# Mutating an antibody against TonB

The target is the energy transducer TonB from Sphingomonadaceae, possibly a single domain of it: PPGIVQGGDIGAQMVAGKPPRYPIESRRKREQGTVVLALTLGLDGAVESLSIARSSGFARLDDAARDAVRGWRWRPMVRDGQPVRVRGVVEIPFVLRSDAA

The starting antibody Fv, numbered sequentially along each chain: VH: EVQLVESGGGLVQPGGSLRLSCAASGFILSYYEMHWVRQAPGKGLEWVASIDLYNGNTYYADSVKGRFTISADTSKNTAYLQMNSLRAEDTAVYYCARSNWFSRRGGFQYWGQGTLVTVSS VL: DIQMTQSPSSLSASVGDRVTITCRASQSISSYLAWYQQKPGKAPKLLIYSASSLQSGVPSRFSGSRSGTDFTLTISSLQPEDFATYYCQQRRDYRYTFGQGTKVEIK

Structure prediction before any mutation:
Amino acid sequence: PPGIVQGGDIGAQMVAGKPPRYPIESRRKREQGTVVLALTLGLDGAVESLSIARSSGFARLDDAARDAVRGWRWRPMVRDGQPVRVRGVVEIPFVLRSDAA
Amino acid sequence: EVQLVESGGGLVQPGGSLRLSCAASGFILSYYEMHWVRQAPGKGLEWVASIDLYNGNTYYADSVKGRFTISADTSKNTAYLQMNSLRAEDTAVYYCARSNWFSRRGGFQYWGQGTLVTVSS
Amino acid sequence: DIQMTQSPSSLSASVGDRVTITCRASQSISSYLAWYQQKPGKAPKLLIYSASSLQSGVPSRFSGSRSGTDFTLTISSLQPEDFATYYCQQRRDYRYTFGQGTKVEIK
């Protein structure tokens, strides 16, 4: 039977997904931070579970990250010829950038 | 389902100009970073330019800065590399590639097939 | 600029051999390093990201490790499809420097 593989930082393996929108109020208040999300990918690469492993310090940023990542997709991971469930993390930075130069 | 298709390569004289296109399908271009990487015949990979379409920042290798411009047209889901003042050493296969904007630890996950640029008299 | 020095530049090996390729960064890049495989006439393929994380779909015989500024790609038991050129790439800064490449040839 398929088991759960510990995938570590699996953000780079994401194949499709809309980035979180930077919340308007967070931009106005200049709120920044990184949200660390813990997630489990099912055999088809869809998100089965999702939780906040480390808050950015701002609920609006945390919620934006969670909302976006829930819809993200990964390619199914295969170990020894069998698809496996994957437990991993995704880091989502919310950093206000200077205007492009 | 994600595809990147480069076009616009060809033969050009030194000092000339050429614009490469990277047509993207299967994803919305403005959500990612796009890159140009070149490989001269028989040589290794050389990063050329990048655009972070989430925030609009652009970056260039010293060897092309001032001569090449990376850009994108989100309405056409296409990235571009404008190459001016071409030199013989710019002869290479040019690949476009995509990476996720949010992960500095990630790599270039998707690549196009490449388009050949030859700069010769 | 961050320079990435790969060694060896080429090696010959037999199917089943353990192969080790190294890449040294001229300064600290933390774990912001990727490994790519390229076969003749093809675009590169991502193998390893974040120094040691295996890209989806890549066989488990590939692994990556880091010791300070030294990075290693290991193929535990070389297969016929693994004869290719391998590149490291740093991603610590926005200047995405590649190593010079290591060609793995059949002995």
């Amino acid at each position: 039977p398929p088991g759960i593989v510990q995938g570590g930082d699996i953000g780079a393996q994401m194949v499709a997904g809309k980035p979180p929108r930077y919340p308007i109020e967070s931009r106005r208040k200049r709120e920044q931070g990184t949200v660390v999300l813990a997630l489990t990918l099912g055999l088809d690469g869809a998100v089965e579970s999702l939780s906040i492993a480390r808050s950015s310090g701002f609920a609006r940023l945390d919620d934006a990250a969670r909302d976006a990542v829930r819809g993200w997709r990964w390619r199914p991971m295969v170990r020894d010829g069998q698809p496996v469930r994957v437990r991993g993390v995704v880091e989502i930075p919310f950093v206000l950038r200077s205007d492009a130069a | 389902e994600v595809q990147l298709v480069e076009s616009g390569g060809g033969l050009v004289q030194p000092g000339g100009s050429l614009r490469l296109s990277c047509a993207a399908s299967g994803f919305i271009l403005s959500y990612y970073e796009m890159h140009w990487v070149r490989q001269a015949p028989g040589k290794g990979l050389e990063w050329v330019a990048s655009i972070d379409l989430y925030n609009g920042n652009t970056y260039y290798a010293d060897s092309v800065k001032g001569r090449f411009t990376i850009s994108a047209d989100t309405s056409k889901n296409t990235a571009y590399l404008q190459m001016n003042s071409l030199r013989a050493e710019d002869t290479a296969v040019y690949y476009c590639a995509r990476s996720n904007w949010f992960s500095r630890r990630g790599g270039f996950q998707y690549w196009g097939q490449g388009t050949l640029v030859t700069v010769s008299s | 600029d961050i320079q990435m020095t790969q060694s060896p530049s080429s090696l010959s090996a037999s199917v089943g051999d353990r192969v080790t390729i190294t890449c040294r960064a001229s300064q600290s890049i933390s774990s912001y390093l990727a490994w790519y495989q390229q076969k003749p006439g093809k675009a590169p393929k991502l193998l390893i990201y974040s120094a040691s994380s295996l890209q989806s779909g890549v066989p488990s015989r590939f692994s990556g490790s880091r010791s300070g500024t030294d990075f290693t790609l290991t193929i535990s038991s070389l297969q016929p499809e693994d004869f290719a050129t391998y590149y490291c790439q740093q991603r610590r800064d926005y200047r995405y420097t590649f190593g010079q490449g290591t060609k793995v040839e059949i002995k």

Every structure and outcome here comes from computer prediction, and no binding has been measured.

1. Q: What does heavy-chain F102->Y do in CDR-H3? A: Predicted binding is weaker. F102 nestles among target G11, M14, W72, I92 and P93, whereas the tyrosine variant cannot be placed reliably on the target. The added hydroxyl may be hard to accommodate in such nonpolar surroundings. The starting design remains the incumbent.

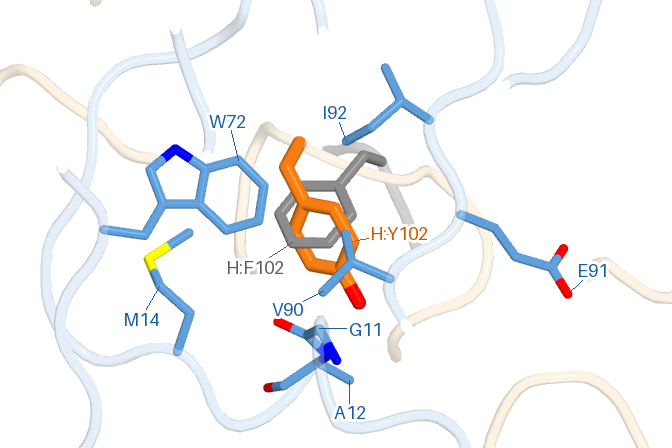
Heavy-chain F102->Y near target M14, W72 and I92, with the old side chain in gray, the new one in orange and target residues in blue. Dashes in these pictures mark polar contacts in a single prediction; the text follows the consensus of the predictions, so the two can differ.

2. Q: How does heavy-chain D52->N, in CDR-H2, fare? A: Predicted affinity increases, and this variant becomes the incumbent. The mutation removes a negative charge while keeping nearly the same shape. Neither side chain makes a consistent contact with the target, so any benefit is presumably indirect, perhaps through the conformation of the loop.

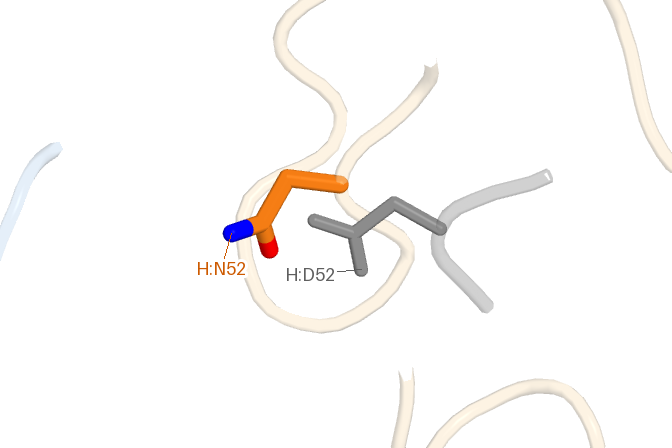
Heavy-chain D52->N, with no target residue near enough to be drawn.

3. Q: What happens with heavy-chain F102->M? A: There is a large predicted loss, so F102 stays. In the incumbent its ring lies against target G11, M14, W72, V90, I92 and P93. With methionine, no dependable bound arrangement emerges. Being hydrophobic is apparently not enough here, though the contacts do not reveal why methionine fares so poorly.

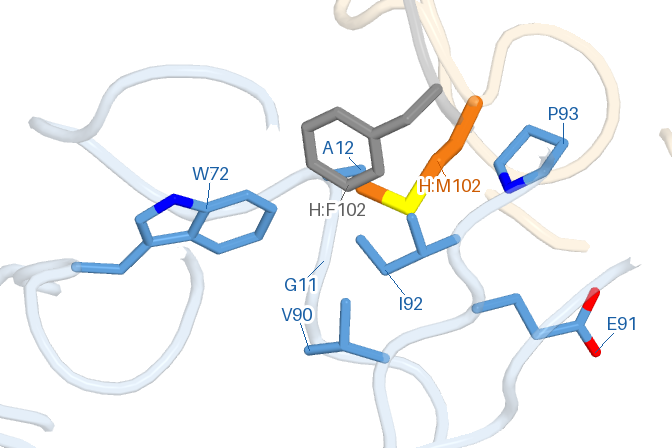
Heavy-chain F102->M beside target W72, V90, I92 and P93.

4. Q: What is the effect of heavy-chain Y54->S in CDR-H2? A: Predicted binding is improved, and S54 is carried forward. Tyrosine rests on target P19 and P20 and hydrogen-bonds to the P20 backbone, while serine keeps only the P19 contact. Heavy-chain W101 also loses touch with target P93. However, heavy-chain N57 trades its bond to the target S98 backbone for one to the V95 backbone, and now leans on S98, which also bonds to the backbone of heavy-chain T58. A smaller residue may let the loop settle better along this stretch.

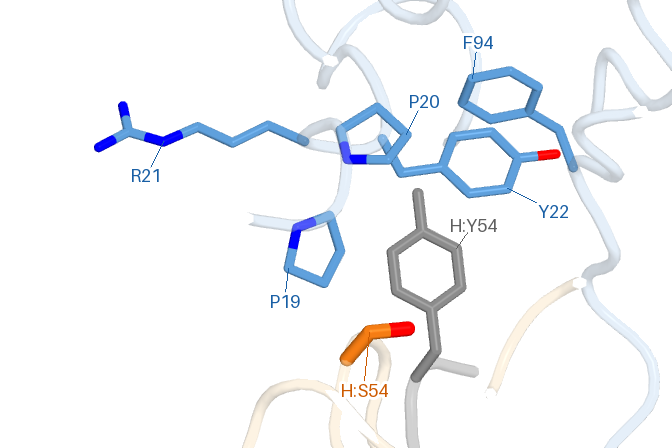
Heavy-chain Y54->S next to target P19, P20 and Y22.

5. Q: Further along CDR-H2, what comes of heavy-chain N57->M? A: Predicted binding is much weaker, and the incumbent stands. N57 hydrogen-bonds to the backbone of target V95 and R97 and sits against S98. The methionine variant yields no trustworthy complex. An amide is a natural partner for exposed backbone, and methionine probably cannot take over that role.

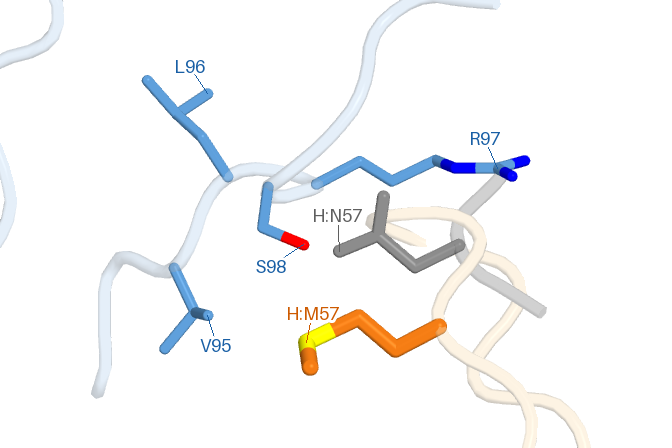
Heavy-chain N57->M alongside target V95, R97 and S98.

6. Q: What about heavy-chain Y31->S + W101->L, in CDR-H1 and CDR-H3? A: Predicted affinity decreases sharply, and neither mutation is kept. Y31 covers target K18 and P19, and W101 meets P19, P20 and W72. With both replaced, the antibody's position on the target becomes uncertain. Aromatic rings stack well against proline, so losing them may matter, but this variant cannot apportion the blame.

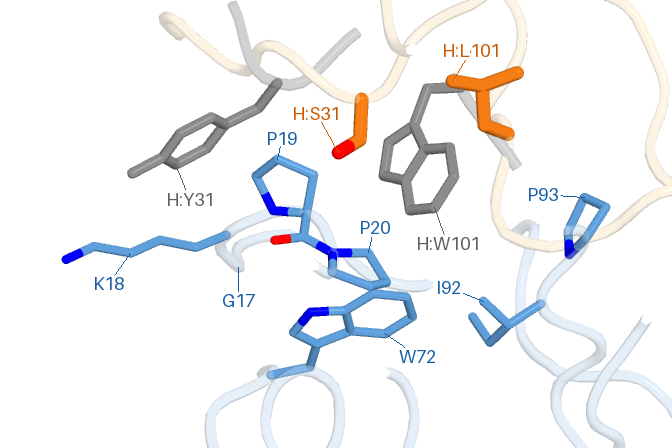
Heavy-chain Y31->S + W101->L around target K18, P19, P20 and W72.

7. Q: How does heavy-chain Y32->F, in CDR-H1, compare with the incumbent? A: The predicted effect is strongly negative, so Y32 stays. Both rings only graze target V15. Elsewhere, heavy-chain N100 gains a hydrogen bond to the target A12 backbone, but heavy-chain N57 and T58 lose bonds to target V95, S98 and D99. The hydroxyl may help set the overall binding geometry, although the local contacts do not account for so large a drop.

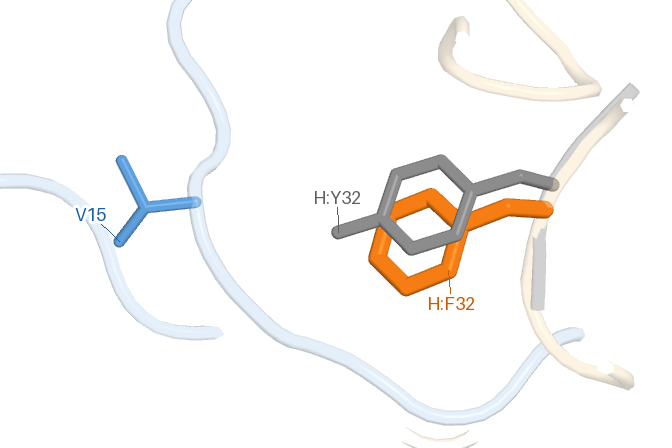
Heavy-chain Y32->F near target V15.

8. Q: What does heavy-chain Y31->T do on its own? A: Predicted binding is reduced, and the incumbent keeps its tyrosine. Threonine still touches target P19 but no longer K18, and a new hydrogen bond from light-chain Y32 to target E91 does not make up the difference. The broad ring likely spans both the proline and the lysine in a way that a short side chain cannot.

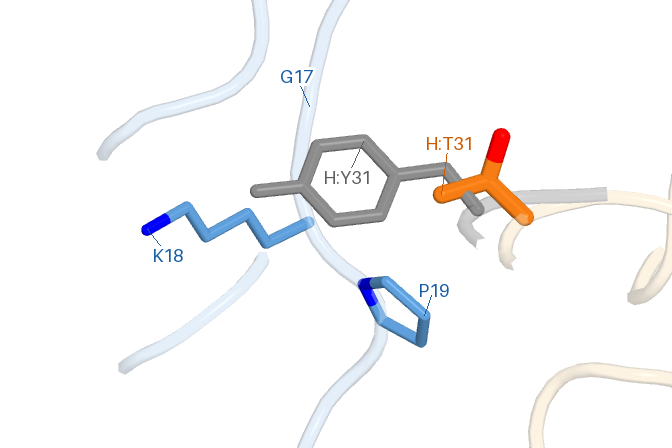
Heavy-chain Y31->T beside target G17, K18 and P19.

9. Q: What follows from heavy-chain N55->Q in CDR-H2? A: Predicted binding is stronger, making this the new incumbent. Asparagine only brushes target R27 and V95. Glutamine hydrogen-bonds to the backbone of target P93, while its own backbone bonds to R27, although heavy-chain N57 slips off target S98. The extra methylene plausibly brings the amide within reach of the target's strand.

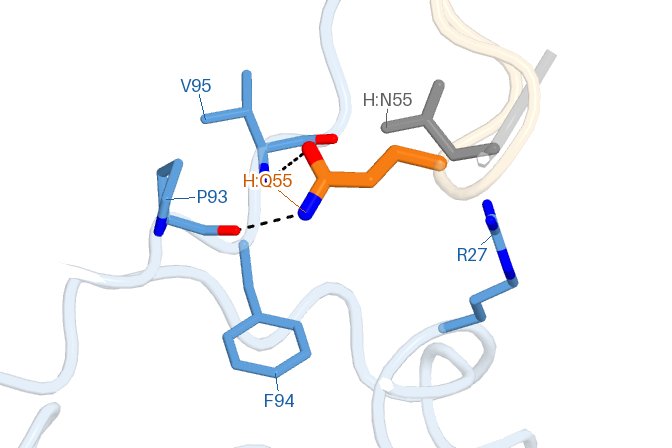
Heavy-chain N55->Q among target R27, P93, F94 and V95.

10. Q: What does Y49->W do in the light-chain framework? A: Predicted binding is essentially unchanged, and Y49 is retained. Tyrosine lies against target A12, and tryptophan extends that contact to Q13. Light-chain R95 also ends up near the like-charged target R97. The position seems to accept either ring, with no net reward for the larger one.

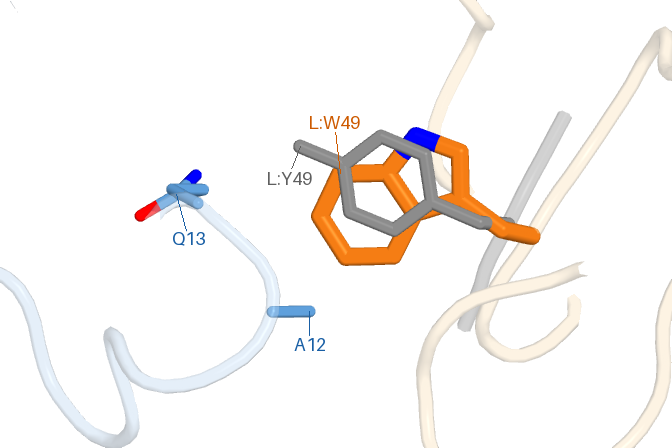
Light-chain Y49->W next to target A12 and Q13.

11. Q: And light-chain Y94->F, in CDR-L3? A: Predicted affinity stays about level, so the incumbent holds. Tyrosine skims target R97, whereas phenylalanine makes a nonpolar contact with target V95. Heavy-chain N57 returns to target S98, but light-chain R95 again approaches target R97. Repulsion between the arginines could be cancelling the added packing.

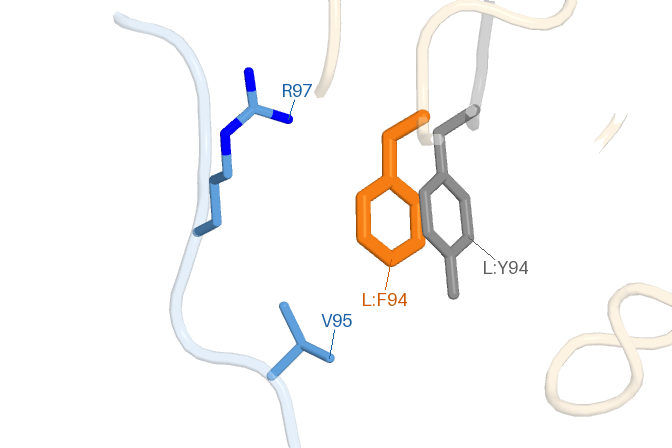
Light-chain Y94->F near target V95 and R97.

12. Q: Where does heavy-chain S54->F lead? A: It brings a large predicted loss, and serine stays. S54 touches just P19 on the target. Phenylalanine reaches P19, P20, R21, Y22 and F94, and its backbone bonds to R27, while heavy-chain F102 picks up target V90. More contact does not guarantee a better fit. Since serine also outperforms tyrosine here, a bulky ring may keep CDR-H2 from seating comfortably.

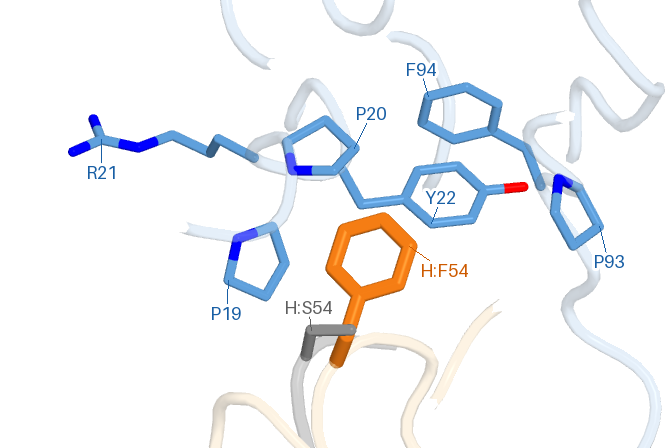
Heavy-chain S54->F among target P19, P20, R21, Y22 and F94.

13. Q: What is the result of heavy-chain Y59->A in CDR-H2? A: Predicted affinity decreases, so Y59 remains. Either residue makes only glancing contact with target R97 and D99. The backbone of heavy-chain T58 loses its bond to target S98, and heavy-chain S103 leaves target A12. New contacts with target Q13, V15 and V90 do not compensate. The tyrosine may help hold neighbouring T58 in position.

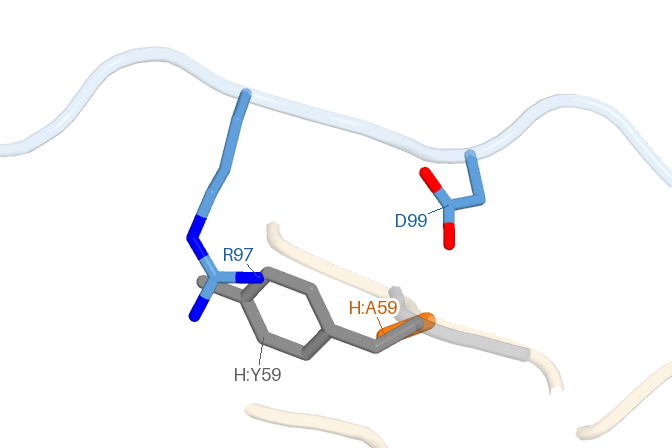
Heavy-chain Y59->A beside target R97 and D99.

14. Q: Back in CDR-H3, what does heavy-chain F102->G do? A: Predicted binding is roughly unchanged, and the incumbent keeps F102. The ring's contacts with target G11, M14, W72, I92 and P93 give way to a faint touch on E91 and P93. Heavy-chain S103 leaves target A12, but heavy-chain Y32 and N100 gain bonds to the target backbone at V15 and A12, and heavy-chain N57 meets S98. These adjustments may offset the missing ring. An empty site could be easier to tolerate than an ill-fitting side chain, though tyrosine and methionine were tried on earlier incumbents.

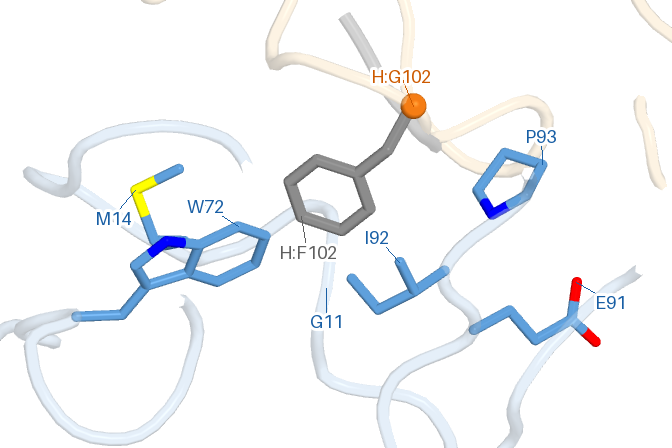
Heavy-chain F102->G near target M14, W72, E91, I92 and P93.

15. Q: How does light-chain Y94->F + Y96->D, both in CDR-L3, perform? A: The result is a predicted gain, and both mutations enter the incumbent. F94 again rests on target V95, while position 96 has no lasting target contact before or after. Heavy-chain N57 and S103 gain contacts with target S98 and G11, light-chain Y49 hydrogen-bonds to target Q13, and heavy-chain K65 loses its packing against target D99. Because Y94->F alone is neutral, the gain points to D96, by itself or together with F94. Its negative charge may temper that of the positively charged light-chain R95 next door.

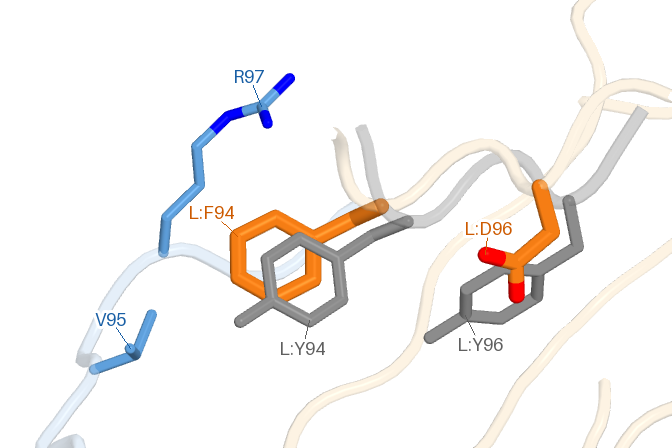
Light-chain Y94->F + Y96->D, shown with target V95 and R97.

16. Q: What happens with heavy-chain Q55->M + N57->W? A: Predicted binding is greatly reduced, and both mutations are dropped. M55 keeps the contacts with target Y22 and R27 and adds F94, but lacks glutamine's bonds to the P93 and V95 backbone. W57 still lies against target S98 without asparagine's bond to V95, and heavy-chain T58 loses a bond to S98. Trading hydrogen bonds for nonpolar bulk is the likely cause, though each mutation's share is unknown.

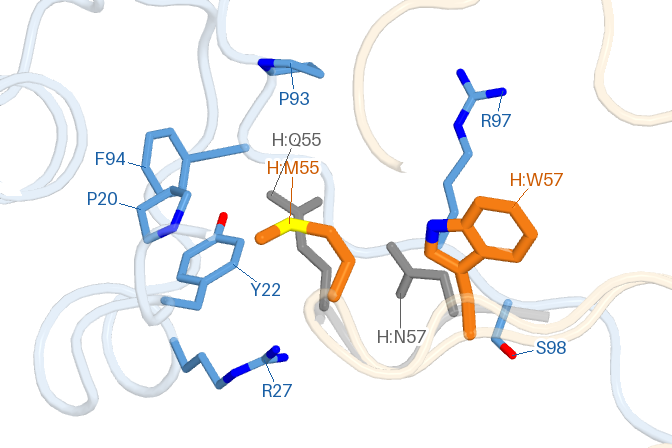
Heavy-chain Q55->M + N57->W near target Y22, R27, P93, F94 and S98.

17. Q: What does heavy-chain N57->Y do? A: The predicted effect is negative, so N57 stays. Tyrosine lies against target V95 and S98 but gives up the bond to the V95 backbone. Heavy-chain T58 loses bonds to target S98 and D99, and heavy-chain Q55 leaves target Y22, despite new contacts from heavy-chain Y59 and G66 to target D99 and A101. As with methionine and tryptophan, a larger side chain appears to be a poor substitute for the compact amide.

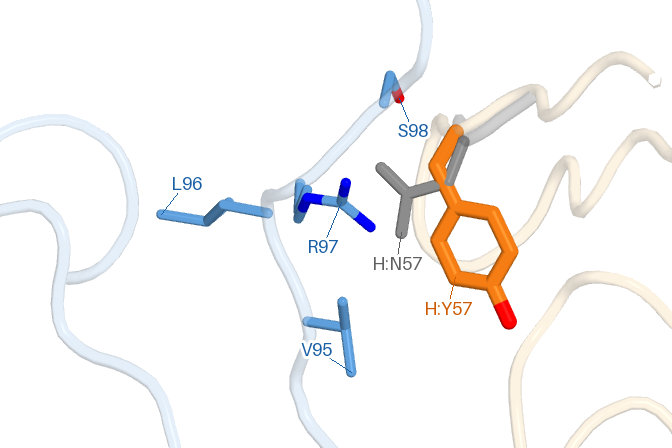
Heavy-chain N57->Y alongside target V95, R97 and S98.

The best design overall is variant 15, carrying heavy-chain D52->N + Y54->S + N55->Q and light-chain Y94->F + Y96->D. Its predicted binding is much stronger than that of the starting design, and its interface is modelled with confidence.

Its sequence is: VH: EVQLVESGGGLVQPGGSLRLSCAASGFILSYYEMHWVRQAPGKGLEWVASINLSQGNTYYADSVKGRFTISADTSKNTAYLQMNSLRAEDTAVYYCARSNWFSRRGGFQYWGQGTLVTVSS VL: DIQMTQSPSSLSASVGDRVTITCRASQSISSYLAWYQQKPGKAPKLLIYSASSLQSGVPSRFSGSRSGTDFTLTISSLQPEDFATYYCQQRRDFRDTFGQGTKVEIK

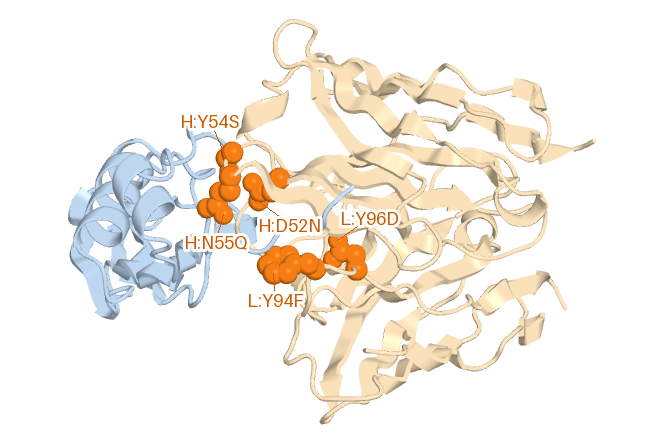
The whole final complex, with the target in pale blue, the antibody in pale orange and the side chains that differ from the start as orange spheres.

So what does this target want from a binder? Along target P93 to D99, the predictions favor polar partners for the backbone: amides at heavy-chain Q55 and N57, followed by T58 and Y59. Heavy-chain framework residues Y60, K65 and T69 extend the interface over target D99 to A101, with K65 forming a salt bridge to D99.

Around target K18, P19 and P20, the predictions favor an aromatic ring at heavy-chain Y31 and a small residue at heavy-chain 54. Heavy-chain W101 also covers the prolines, but is never tested alone. Heavy-chain F102 fills the nonpolar patch at target M14, W72 and I92, yet glycine does about as well. Light-chain Y49 meets target A12 and Q13, and tryptophan serves similarly. Heavy-chain N52 and the light-chain pair F94 and D96 are also favored, although only F94 consistently touches the target.

The changes to avoid, according to the predictions, are all in the heavy chain: a ring at 54, bulky replacements for N57, tyrosine or methionine at 102, shrinking Y31 or Y59, and removing the hydroxyl of Y32.